Side-chain recognition between a minibinder and a DUF1801 protein

The target is a DUF1801 domain-containing protein from Gammaproteobacteria.

Target sequence: MSNNRINSLLEDIRHQSEERYALVQALREMIASAGDDVTEEVKYGGFLFSSQRDFAGVFSYTRHVSVELSEGARLDDPHNVLEGGGKHRRHIKLQSLADIEQKQVGEYVRAAYRHQS

Starting minibinder sequence: QEAKLKKRLDELRKKAEVVTPENLESLMKQFTFAAQAYADESKDEANAYKGLGEKKLEKEYKEKSNAGDQIIEAAFIGSKPDVDEVIKLLKEIQ

Co-folded model of the target and the binder:
Amino acid sequence: MSNNRINSLLEDIRHQSEERYALVQALREMIASAGDDVTEEVKYGGFLFSSQRDFAGVFSYTRHVSVELSEGARLDDPHNVLEGGGKHRRHIKLQSLADIEQKQVGEYVRAAYRHQS
Amino acid sequence: QEAKLKKRLDELRKKAEVVTPENLESLMKQFTFAAQAYADESKDEANAYKGLGEKKLEKEYKEKSNAGDQIIEAAFIGSKPDVDEVIKLLKEIQ
């Protein structure tokens, strides 16, 4: 059931942009790899990732892909890439695959995963 | 265009007055995408006014961008949206 919704959203993204599709797939793989207990579901037009609670999400917007961090306000931001004006939620905006390395997204994803414990 | 996106968010707020279990996810998806666009456009405007030295307008549009981010956060608090908080925040940006 959740795989059907995941695949449907992926096809919608691909029809809009092959570039954003590739970026979304790379981010999904990275976040799912943060721990053996990570689960994924589609909600509200994006991919939401949980372990003990939700900690991350991937959203394909018109002009960028966003990695959402549910408690991002509590993370250190040594590379100055966290954005957002919420009390808890922060995000990292990506334009291309190169941004994953350039903005150190893996570091933030791993920190978010550890922080939710 | 911040003003156009603000009008779109107000139309979505009116639809939320009749939220049902059947339309909740679709409505929250529309709020999320519209509020993100509003936040992004407002941030672009704030940056433009910063470049012009217009400190009052820069502050105004930064606050609009933050309001968009808060709407998105309310939609995603935990595993369920806070529809009442989303509606409240949408009224405040009008």

All structures and outcomes are computed rather than measured, with each effect judged by comparing predicted interfaces.

The first variant carries S79→P in a binder loop, and the modelled interaction is essentially unchanged. The backbone of S79 forms a hydrogen bond with target K43, whereas the more rigid proline makes no lasting contact. That bond appears dispensable here, or its loss is offset. The starting design is retained.

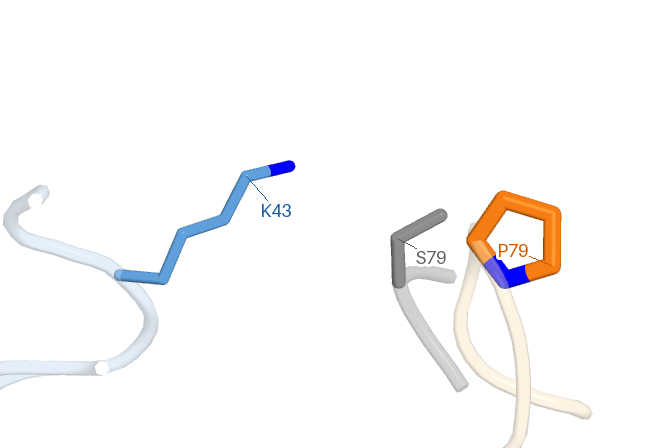
S79→P beside target K43, with the old side chain in gray, the new one in orange and the target residue in blue. Here and below, any dashes link polar atoms that lie close in one sampled model; a bond that most other predictions lack is treated as absent in the text.

In binder helix 2, E25→D is computed to be about neutral. E25 forms a salt bridge with target R5 and rests against target Y44. Aspartate, one methylene shorter but equally charged, preserves both contacts and adds a hydrogen bond to the Y44 backbone. The extra bond brings no evident advantage, and glutamate stays.

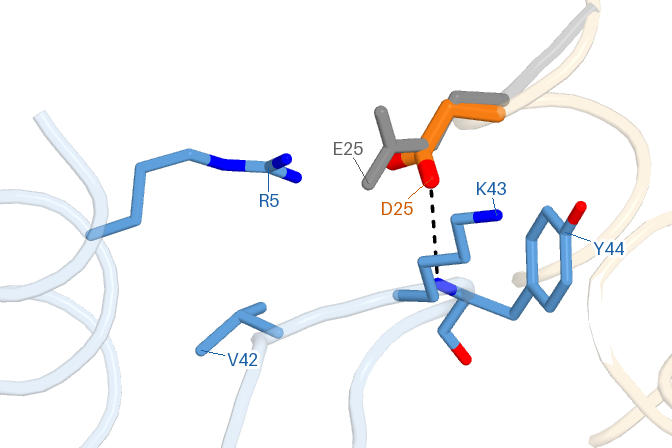
E25→D with target R5, V42, K43 and Y44.

With F31→L, also in helix 2, the modelled interaction gets much stronger. Neither residue has a persistent contact with the target, so the interface does not explain the gain. The smaller leucine may fit better within the binder and help position the neighboring residues that do touch the target. This variant becomes the best design so far.

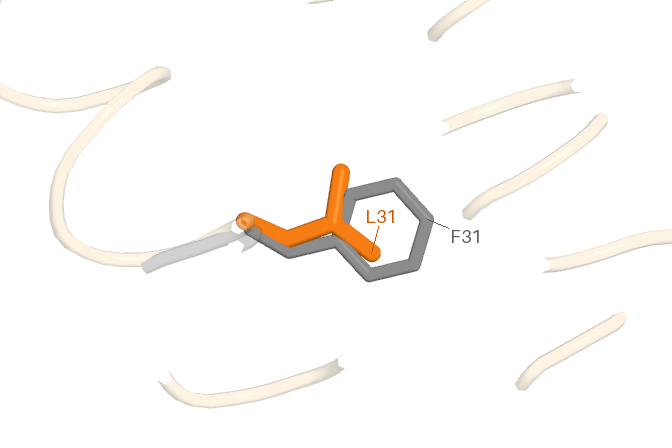
F31→L, with no target residue near enough to be drawn.

On that background, I72→T in helix 3 is computed to be unfavorable. I72 only grazes target R89, and threonine has no stable target contact. Because so little direct contact is lost, the cost may also reflect poorer local packing by a smaller, more polar side chain. Isoleucine is kept.

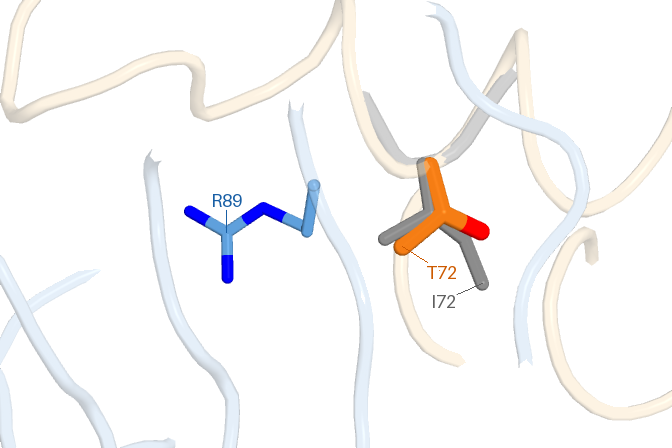
I72→T near target R89.

The helix 3 edit F76→E makes the modelled interaction much weaker. The phenyl ring lies against target Y44, L48, F59 and R89, a patch rich in aromatic and aliphatic surface. With glutamate the binder adopts a different pose, in which the new residue only hydrogen-bonds to the backbone of target K87. Burying a carboxylate in that patch is probably too costly, even with an arginine nearby, and the edit is dropped.

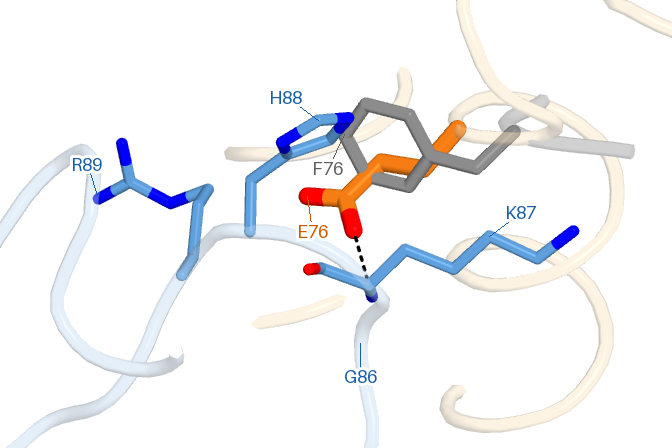
F76→E with target G86, K87, H88 and R89, the old binder superimposed on the new pose.

E73→D, a turn earlier on the same helix, is computed to be strongly unfavorable and is not kept. E73 fits against G86, K87 and R89 in a target loop and hydrogen-bonds to the backbone of K87, H88 and R89. Aspartate still touches G86 and R89 but makes none of these bonds, which suggests that its reach is too short. Nearby contacts shift too: binder N66 and Q70 lose target G85, binder I72 settles against R89, and binder F33 replaces T32 against target F59.

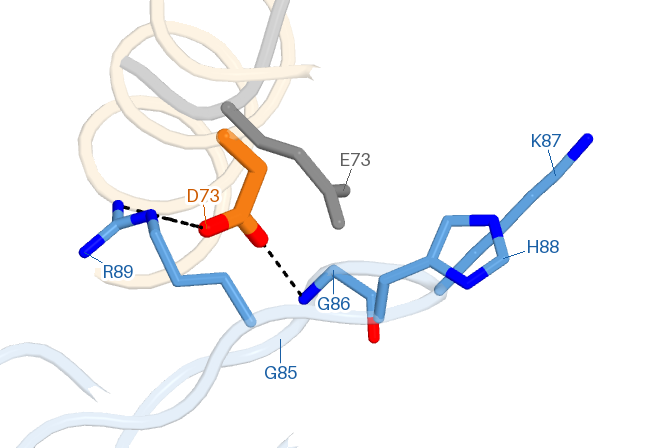
E73→D beside the target segment from G85 to R89.

When S79→P is made in the design containing L31, the modelled interaction gets stronger. Proline gives up the backbone hydrogen bond to target K43 and merely brushes that residue, but binder F76 now meets target K43 and binder E73 gains packing against target H88. A stiffer loop may help seat the adjoining helix. Since the same edit is neutral in the starting design, its value seems to depend on context. The best design so far now carries L31 and P79.

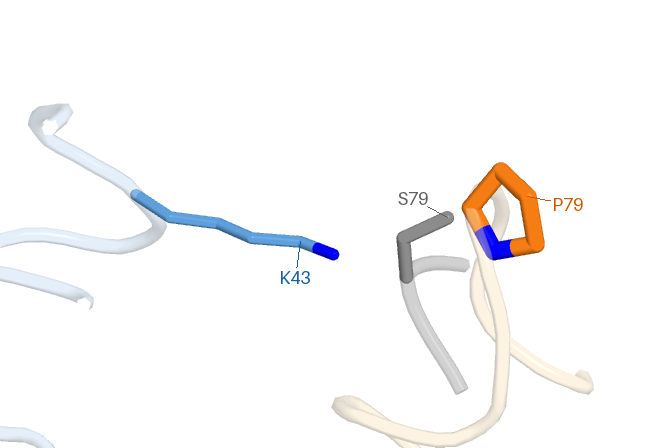
S79→P next to target K43.

Repeating E25→D in this design makes no appreciable difference to the modelled interaction. Here the salt bridge to target R5 and the packing against target Y44 both fade to glancing contacts. Elsewhere, binder T32 gains target Y61, while binder E73 loses its packing against target H88. The salt bridge appears to contribute little, and E25 remains.

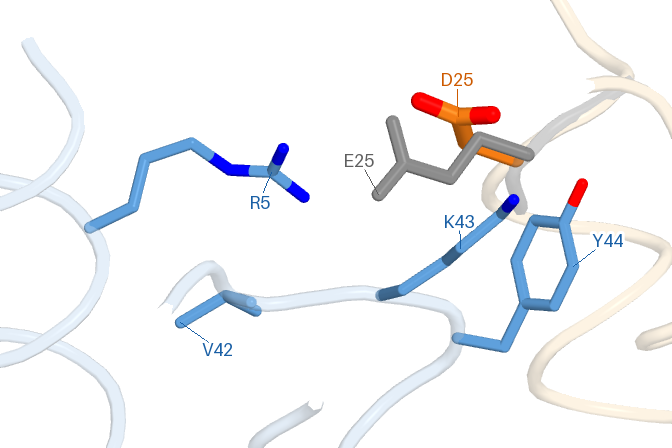
E25→D alongside target R5 and V42 to Y44.

The variant with E73→H has a much weaker modelled interaction and is set aside. Glutamate packs along the target loop from G86 to R89 and bonds to its backbone, but the histidine variant cannot be placed reliably, so its contacts are uncertain. A bulky, mostly neutral ring is plausibly a poor substitute for a carboxylate that can accept hydrogen bonds from successive backbone amides.

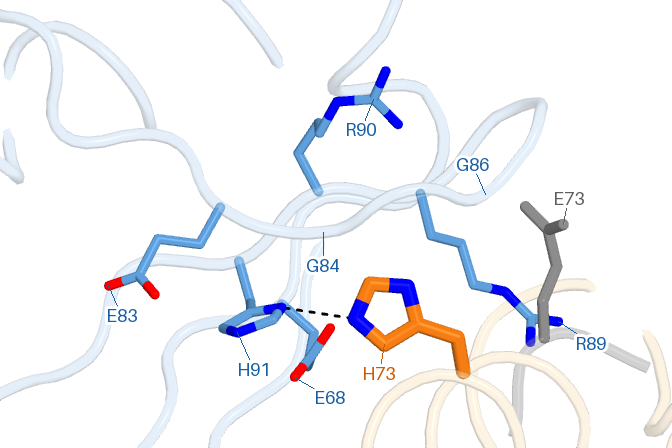
E73→H with target residues including E83, G84, G86, R89 and H91.

F76→Y is computed to be unfavorable. In the best design so far, F76 contacts target K43, Y44, F59 and R89. Tyrosine holds on to F59 and R89 and reaches target L48, but leaves K43 and Y44. Accommodating the added hydroxyl probably shifts the ring, so aromatic character alone seems insufficient. Phenylalanine is retained.

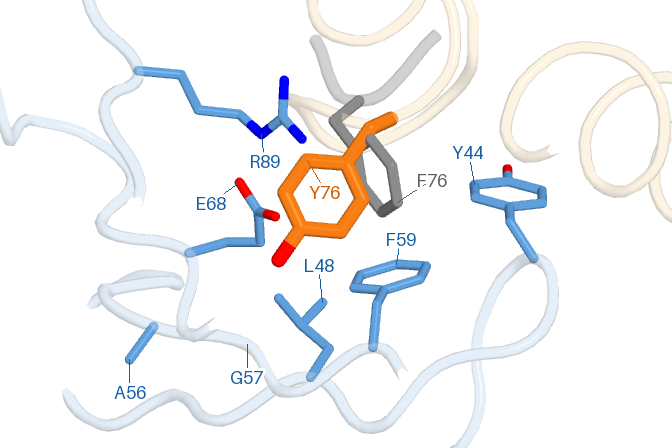
F76→Y among target residues including Y44, L48, F59 and R89.

In helix 2, K29→H leaves the modelled interaction about as strong as before. Lysine and histidine both lie against target Y44 and G45, which suggests that covering this part of the target loop matters more than carrying a full positive charge. The design keeps K29.

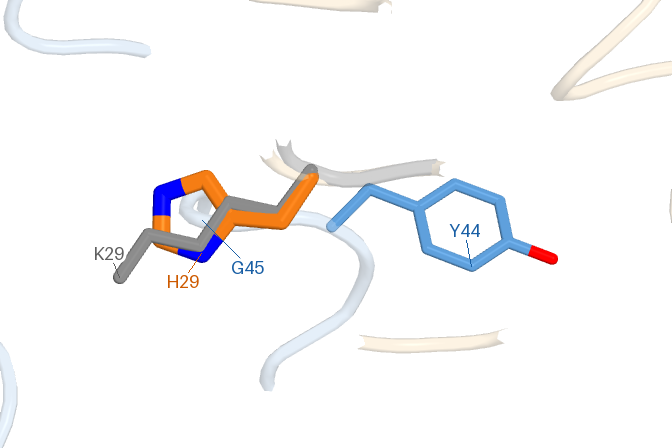
K29→H with target Y44 and G45.

With E73→D, now in the presence of P79, the modelled interaction gets weaker. This time aspartate preserves the hydrogen bonds to the backbone of target K87, H88 and R89. It loses packing against K87, however, and binder Q70 loses its bond to the backbone of target G85. In both backgrounds, then, the shorter acid seems unable to engage the loop while leaving the surrounding contacts intact. E73 stays.

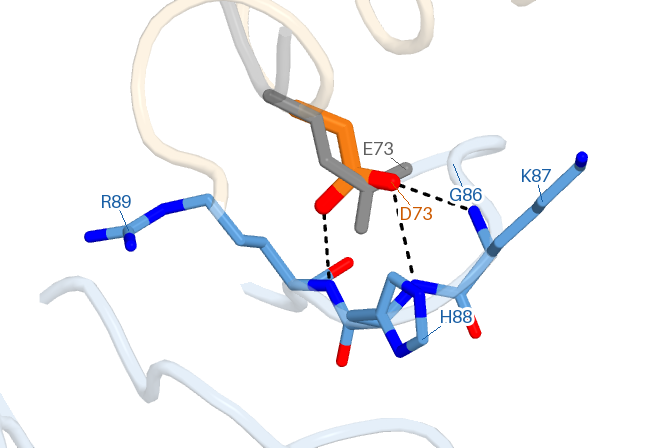
E73→D with target G86, K87, H88 and R89.

The edit K29→N is computed to be highly unfavorable and is discarded. Asparagine still touches target Y44 but loses G45, which both lysine and histidine cover. Binder F76 also trades target K43 for L48, while binder T32 and Q36 pick up target Y61 and H64, respectively. The small amide may offer too little packing surface, and its low helix propensity could add to the cost.

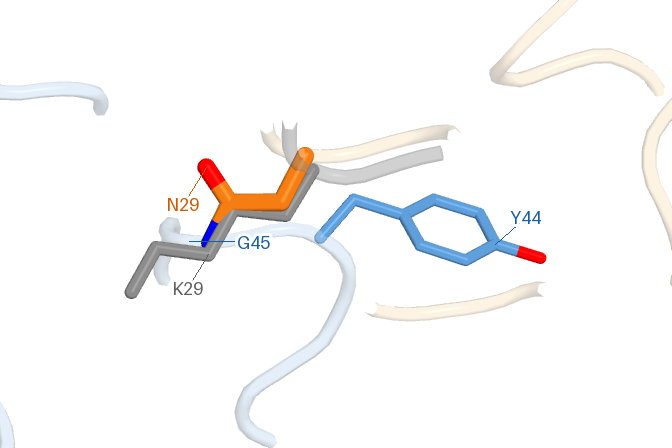
K29→N beside target Y44 and G45.

For T32→I in helix 2, the computed effect is roughly neutral. Threonine contacts target F59, whereas isoleucine lies against target Y44 and Y61. Binder F33 takes over the F59 contact, and binder F76 exchanges target K43 for L48. The added hydrophobic bulk appears to redistribute the packing without improving it, so T32 is kept.

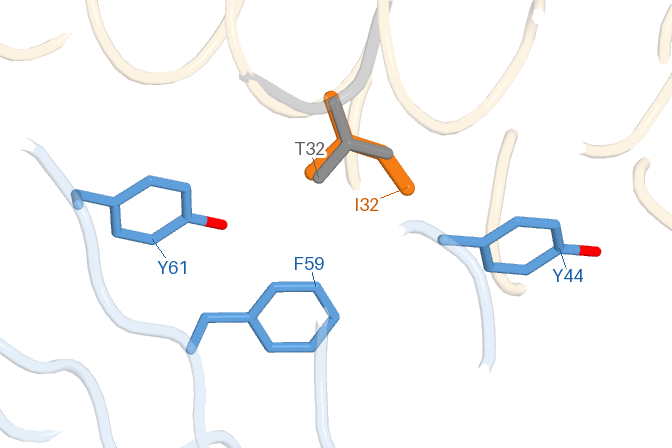
T32→I with target Y44, F59 and Y61.

After A75→V in helix 3, the modelled interaction gets stronger. Alanine scarcely reaches target Y44, while valine packs against it. The extra methyl groups probably fill space beside the tyrosine, outweighing the loss of packing between binder E73 and target H88 and between binder F76 and target K43. V75 joins L31 and P79 in the best design so far.

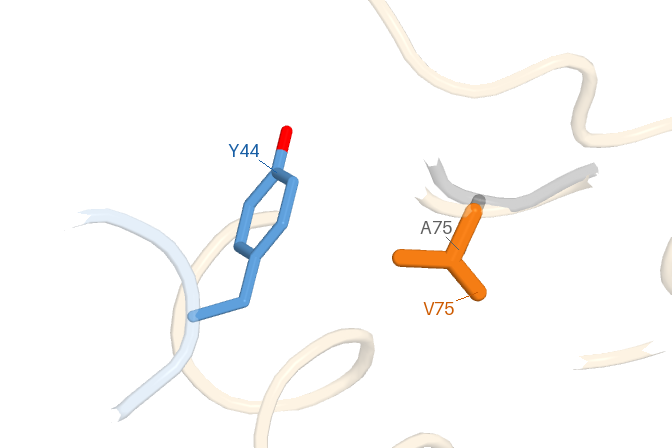
A75→V next to target Y44.

Made alongside V75, F76→E is computed to be strongly unfavorable. The ring's contacts with target Y44, F59 and R89 disappear, the pose changes again, and glutamate is left with a hydrogen bond to the backbone of target K87. The neighboring valine apparently cannot make up for the missing ring, and F76 is retained.

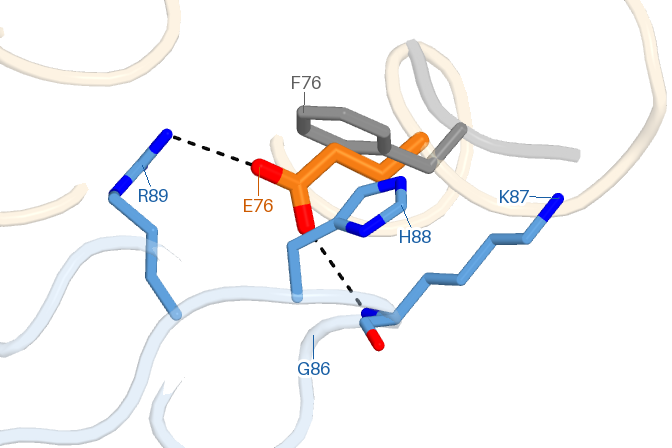
F76→E near target G86 to R89, with the old binder overlaid on the new pose.

The best design overall combines F31→L, A75→V and S79→P. Its interface is predicted with confidence, and its modelled interaction is much stronger than that of the starting design.

Final sequence: QEAKLKKRLDELRKKAEVVTPENLESLMKQLTFAAQAYADESKDEANAYKGLGEKKLEKEYKEKSNAGDQIIEAVFIGPKPDVDEVIKLLKEIQ

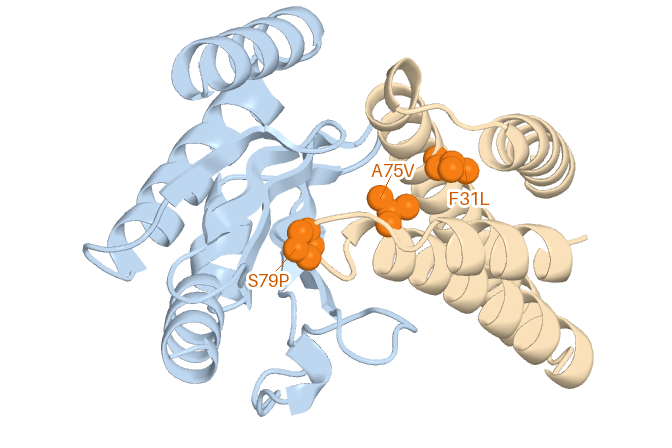
The final complex, with the target in pale blue, the binder in pale orange and the side chains of L31, V75 and P79 as orange spheres.

Against this target, the predictions favor a binder anchored by E73 and F76. Position 73 calls for a carboxylate with the reach of glutamate, bonded to the backbone of target K87, H88 and R89, and both aspartate and histidine fare worse. Position 76 calls for a plain phenyl ring against target Y44, F59 and R89, with tyrosine disfavored and glutamate far more so.

Around target Y44, the predictions favor close packing, supplied in part by binder M28 and a valine at 75. Binder position 29 does best with a side chain that also covers target G45, so lysine or histidine serves and asparagine is to be avoided. Positions with little direct contact count as well: leucine is preferred to phenylalanine at 31, isoleucine to threonine at 72 and, with L31 present, proline to serine at 79, whose backbone again hydrogen-bonds to target K43 in the final model.

The predictions leave more freedom at binder position 25, which accepts either acid, and at 32, which accepts threonine or isoleucine. The final model also places binder F33 and Q36 against target Y61, sets binder N66, D69 and Q70 around target G85, and pairs binder D40, K43 and D44 in salt bridges with target K93, E83 and R63, respectively. No variant edits these supporting residues, so their individual importance remains open.